The target was a DUF4440 domain-containing protein from Caenorhabditis.

Target sequence: MASYTAQPNANNFPEAEAVLKPQFLACAKAADDEQWDVLEGFYHPHGVLVHKDKEAVYGNKAITAYVAKFAEASGKSVATFSNTKYGGTGDYLIVTTDVSTKTEKMGTVNAKILQIWKKEGDRHLIYHDEFEITA

Starting nanobody, numbered sequentially along the chain: EVQLVESGGGLVQPGGSLTLSCAASGFTVSDYVMAWYRQAPGKKRELVAGIFYNGVTFYADSVKGRFTISRDNAKNSVYLQMNSLRAEDTAVYYCAAISFTSGGKGGADYWGQGTLVTVSS

All structures and binding outcomes here were computed, and none was measured in an experiment.

Introducing Y53R, N54G, T101N and G104Y brought a large decline in predicted binding. The binder's Tyr53 had rested against target His51 and Lys54 and hydrogen-bonded to the Lys52 backbone, while its Asn54 had bonded to the backbone of target Ile133. The mutant could not be placed reliably, so no single mutation could be blamed, and the starting sequence remained the working design.

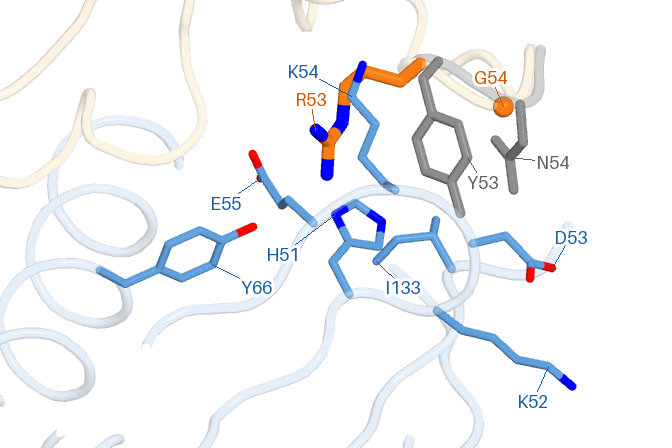
Y53R and N54G laid onto the earlier pose near target His51, Lys52, Lys54 and Ile133, with old side chains gray, new ones orange and target residues blue. Only one of the repeated predictions is pictured each time, with dashes for its possible hydrogen bonds; the text counts only contacts that most of the models share.

A CDR2 mutation, V56I, greatly strengthened modelled binding and entered the working design. Valine had touched target Ile133 and Thr134, and isoleucine, one carbon larger, also reached Ala135. Binder Tyr59 gained a backbone-to-backbone hydrogen bond with target Gly107, suggesting that this stretch of the loop sat more snugly.

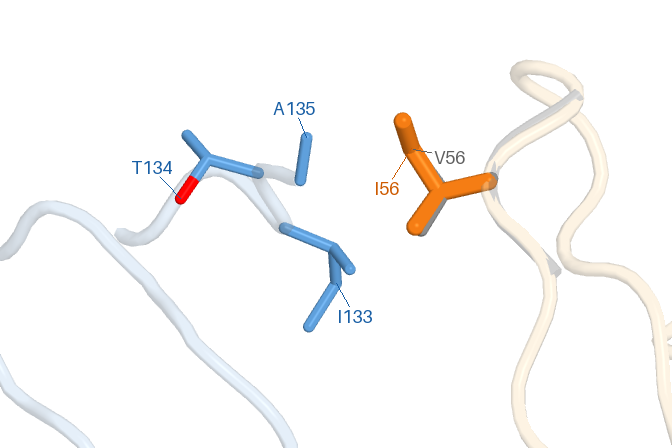
V56I beside target Ile133, Thr134 and Ala135.

Together, N54K, I56L, Y59Q and G106H were expected to lower affinity sharply and were dropped. Binder Asn54, Tyr59 and Gly106 had hydrogen-bonded to target Ile133, Gly107 and Glu72, respectively, and binder Ile56 had covered target Ile133 through Ala135. Without a dependable new pose, the cause stayed unresolved.

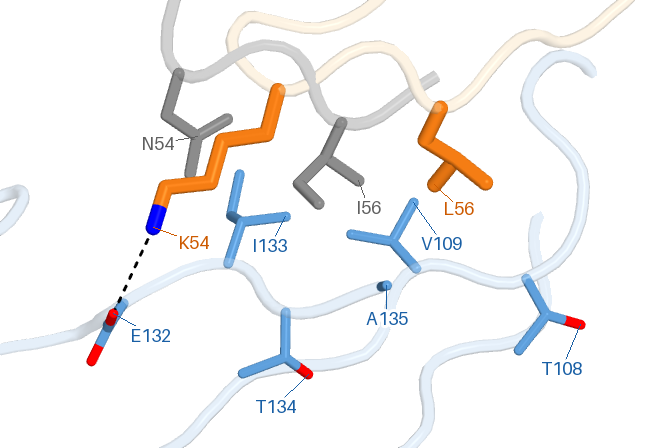
I56L and N54K near target Val109, Ile133, Thr134 and Ala135.

Engineered into the working design, the CDR3 mutation T101F loosened predicted binding severely. Threonine had nestled against target Glu55 and Tyr66, whereas the mutant had no convincing placement. A rigid aromatic ring may have been too large for that space, and threonine stayed.

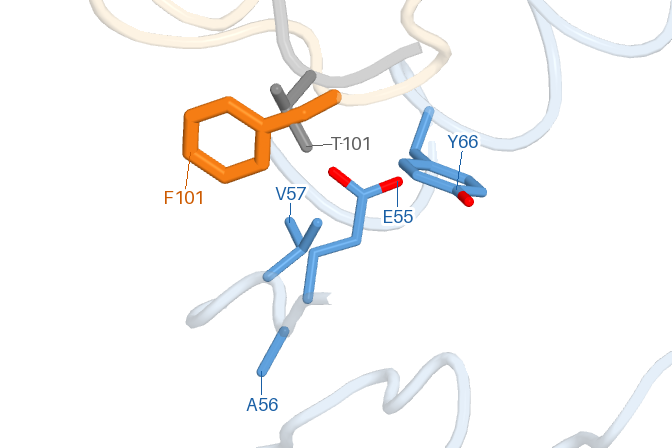
T101F with target Glu55, Val57 and Tyr66.

The sequence containing Y53W, in CDR2, was predicted to bind more loosely and was set aside. Tryptophan still lay against target His51 and Lys54 but lacked tyrosine's hydrogen bonds to His51 and the Lys52 backbone. Binder Phe52 gained contact with target Met106. The bulkier double ring may have fitted less well, though this design could not separate size from hydrogen bonding.

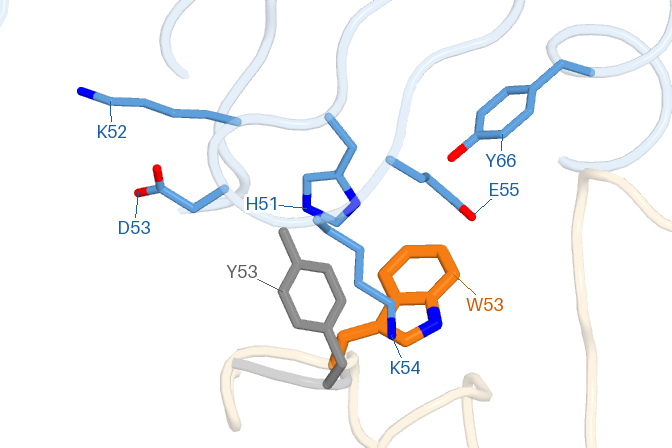
Y53W among target His51, Lys52 and Lys54.

With S30D, I56T, Y59W and K105G in place, the binder underperformed the working design in the predictions, and none was kept. The smaller, polar Thr56 touched only target Ile133, giving up Thr134 and Ala135. A backbone hydrogen bond to target Lys54 passed from binder Asp31 to Asp30, and binder Tyr53 traded its bonds to target His51 and Lys52 for one to Glu55. Reduced packing at position 56 was one plausible cause among several.

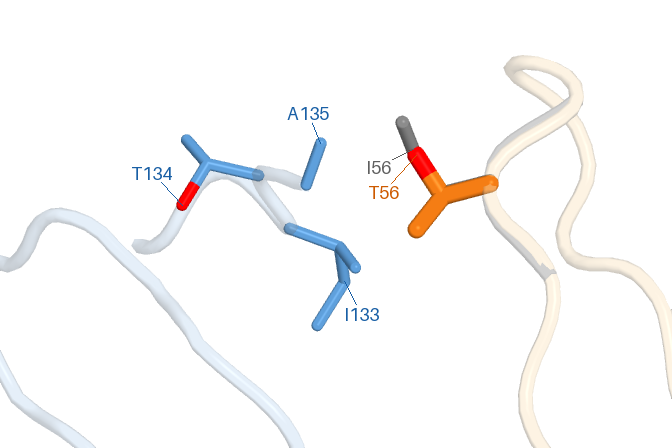
I56T next to target Ile133, Thr134 and Ala135.

Introducing T101L produced a decline in computed binding, so threonine again stayed. Leucine met the same target residues, Glu55 and Tyr66, and binder Phe52 picked up target Met106. The contacts did not explain the decline, although a larger nonpolar group may have been unwelcome beside the charged glutamate.

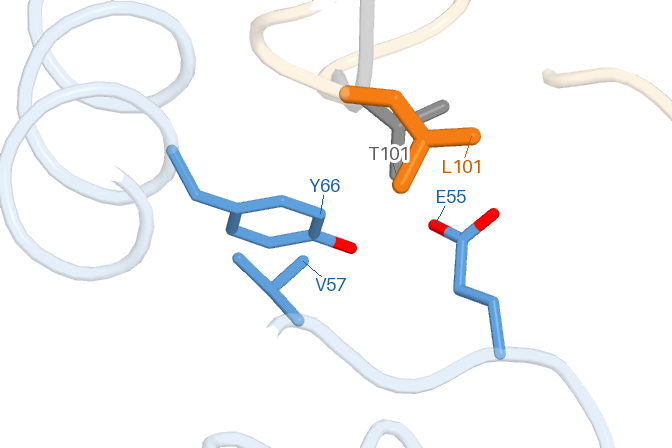
T101L beside target Glu55, Val57 and Tyr66.

A one-hydroxyl addition in CDR3, F100Y, drastically weakened modelled binding and was discarded. Phenylalanine had lain against target Tyr66, Lys69, Phe70 and Ala73 along a helix. The tyrosine design gave no trustworthy pose, perhaps because burying a hydroxyl without a hydrogen-bond partner is costly.

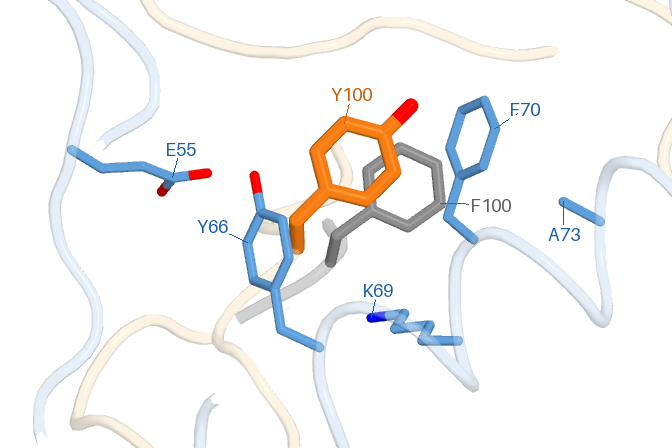
F100Y with target Tyr66, Lys69, Phe70 and Ala73.

S99N in the binder's CDR3 was expected to raise affinity and joined the working design. Asparagine kept the backbone hydrogen bond that serine had made to target Lys69, while binder Tyr53 lost its bond to target His51. These contacts offered no clear reason for the gain.

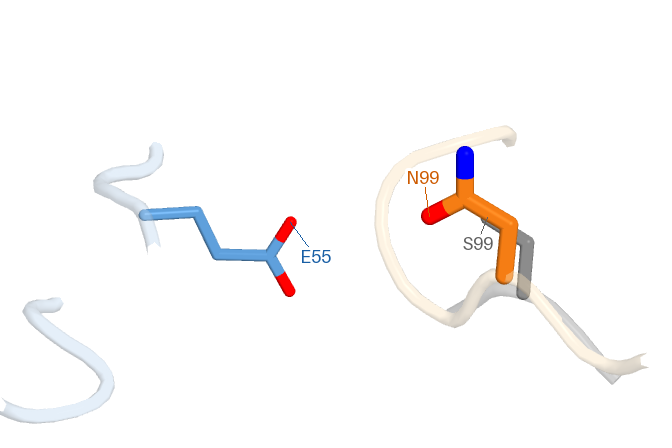
S99N shown with target Glu55.

Built into the working design, I56P, T101L, K105D and G106D loosened predicted binding and were not retained. Binder Pro56 no longer reached target Ala135, and binder Leu101 lost target Val57. Position 106 gave up its backbone hydrogen bond to target Glu72, and binder Asp109 lost its salt bridge to target Lys69. The new aspartates may have been repelled by Glu72, but T101L had already been unfavorable alone.

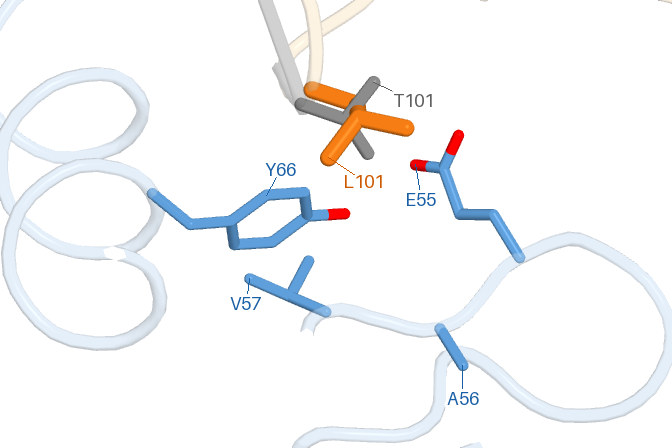
T101L near target Glu55, Ala56, Val57 and Tyr66.

The sequence containing I56V, T101A, K105P and G107P was predicted to bind more tightly and became the working design. Binder Pro107 settled against target Ala73, where glycine had only grazed target Lys69 and Glu72, and binder Pro105 brushed Lys69. The binder's Ala101 kept target Tyr66 but let go of Glu55 and Val57, while its restored Val56 now reached target Ala135, as isoleucine had. Prolines restrict the backbone and may have steadied CDR3, but no mutation could be credited individually.

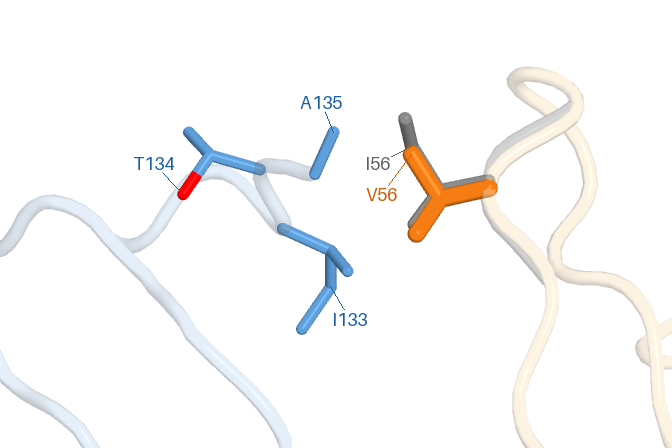
I56V alongside target Ile133, Thr134 and Ala135.

With D109E in CDR3, the binder fell far short of the working design in predicted binding, so aspartate stayed. The pose shifted, and the salt bridge moved from target Lys69 to target Lys105. Binder Tyr37 and Ile98 found target Lys105 and Met106, but binder Phe52 left target Phe70, and binder Tyr59 and Asn99 lost their backbone hydrogen bonds. Since the charge was unchanged, side-chain length seemed to matter.

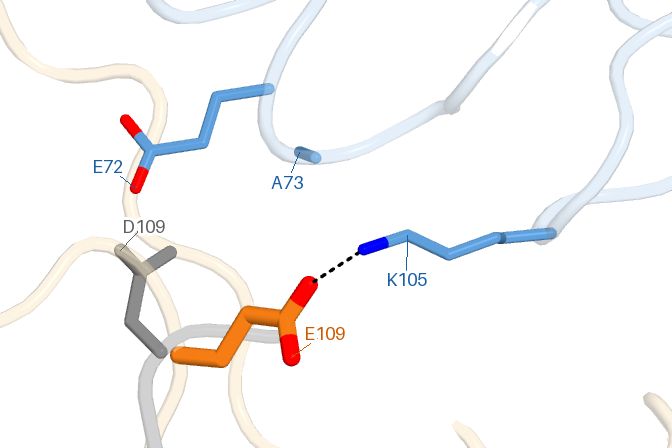
D109E with target Glu72, Ala73 and Lys105, the old binder laid onto the new pose.

Introducing A101L led to a drop in modelled binding, and alanine was retained. Leucine added target Glu55 and Val57 to alanine's contact with Tyr66. Touching more of the target did not help, possibly because the extra bulk crowded the site or shielded the glutamate from water.

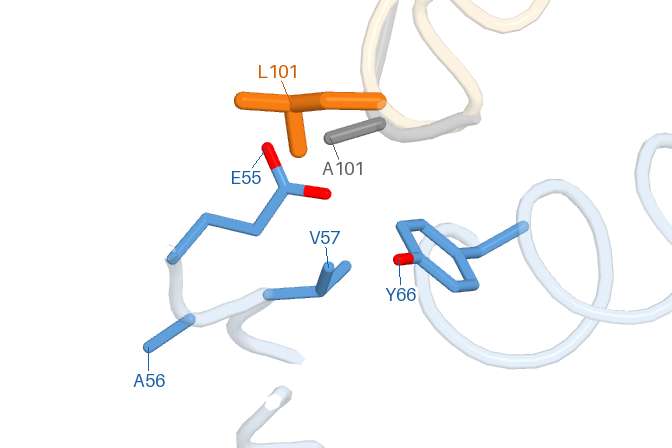
A101L among target Glu55, Val57 and Tyr66.

A combination spanning CDR2 and CDR3, T57K with the reversions N99S, A101T and P107G, greatly weakened predicted binding and was rejected. Binder Lys57, like threonine before it, made no lasting contact, and binder Thr101 gained a hydrogen bond to target Glu55. However, position 107 lost target Ala73, binder Phe52 lost target Val109, and binder Ser102 lost its bond to target Lys69. Undoing the earlier CDR3 mutations probably contributed, though their shares were unknown.

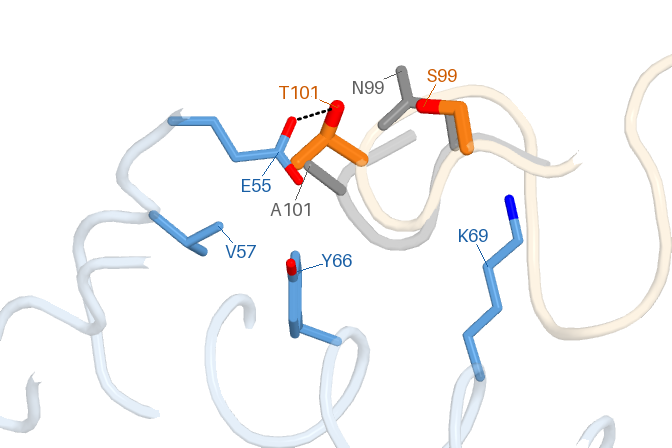
A101T and N99S near target Glu55, Tyr66 and Lys69.

A101I was expected to lower affinity and was not adopted. Isoleucine touched target Glu55 as well as Tyr66, which alanine already met. As with leucine and phenylalanine, the likely lesson was that this position tolerated large hydrophobic side chains poorly.

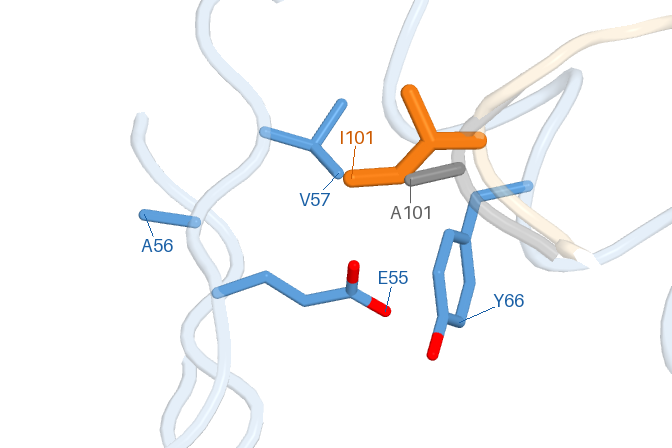
A101I beside target Glu55, Val57 and Tyr66.

Engineered into the working design, Y53F roughly preserved predicted binding, and tyrosine was kept. Phenylalanine still lay against target His51 and Lys54 and added Glu55. The hydrogen bond to the target's Lys52 backbone disappeared, as did binder Asp31's backbone bond to target Lys54. The ring therefore seemed more important than its hydroxyl.

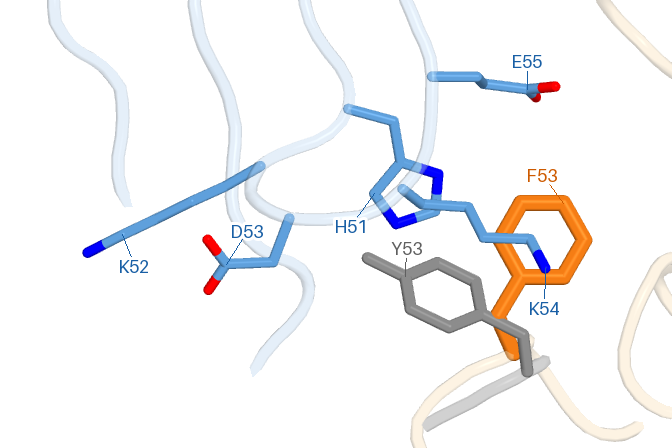
Y53F with target His51, Lys52, Lys54 and Glu55.

The best design overall carried S99N, T101A, K105P and G107P, with position 56 back at valine. It was predicted to bind far better than the starting nanobody, and its interface was modelled with confidence.

Final sequence: EVQLVESGGGLVQPGGSLTLSCAASGFTVSDYVMAWYRQAPGKKRELVAGIFYNGVTFYADSVKGRFTISRDNAKNSVYLQMNSLRAEDTAVYYCAAINFASGGPGPADYWGQGTLVTVSS

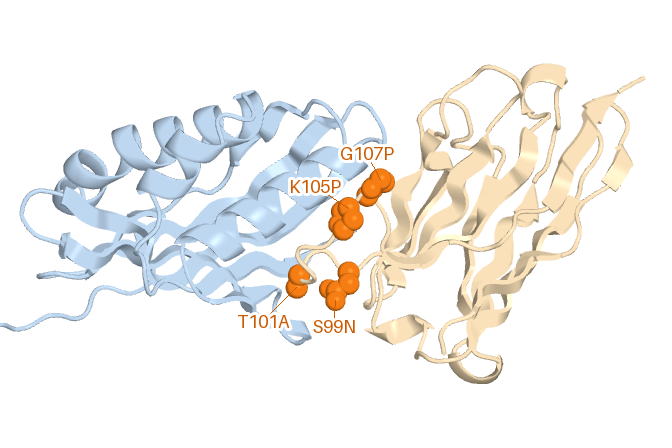
The whole final complex, with the target pale blue, the binder pale orange and side chains that differ from the start as orange spheres.

Against this target, the predictions favored a CDR3 fitted to the helix bearing target Tyr66, Lys69, Phe70 and Ala73. That meant phenylalanine at binder position 100, a small residue such as alanine at 101, asparagine at 99 and aspartate at 109. Target Lys69 was a hub, forming a salt bridge with binder Asp109 and hydrogen bonds with binder Asn99, Ser102 and Gly104. Prolines at binder positions 105 and 107 were favored as part of a combination.

In CDR2, the predictions favored tyrosine or phenylalanine at 53, against target His51 and Lys54, and a branched hydrophobic residue at 56, against target Ile133 through Ala135. Isoleucine did much better there in the only isolated comparison, although valine served in the final design. Binder Asp31, Leu47, Phe52, Asn54, Phe58 and Tyr59 also carried the interface but were never mutated singly. The predictions argued against a large hydrophobic residue at 101, a hydroxyl on the ring at 100, tryptophan at 53 and a longer acidic side chain at 109.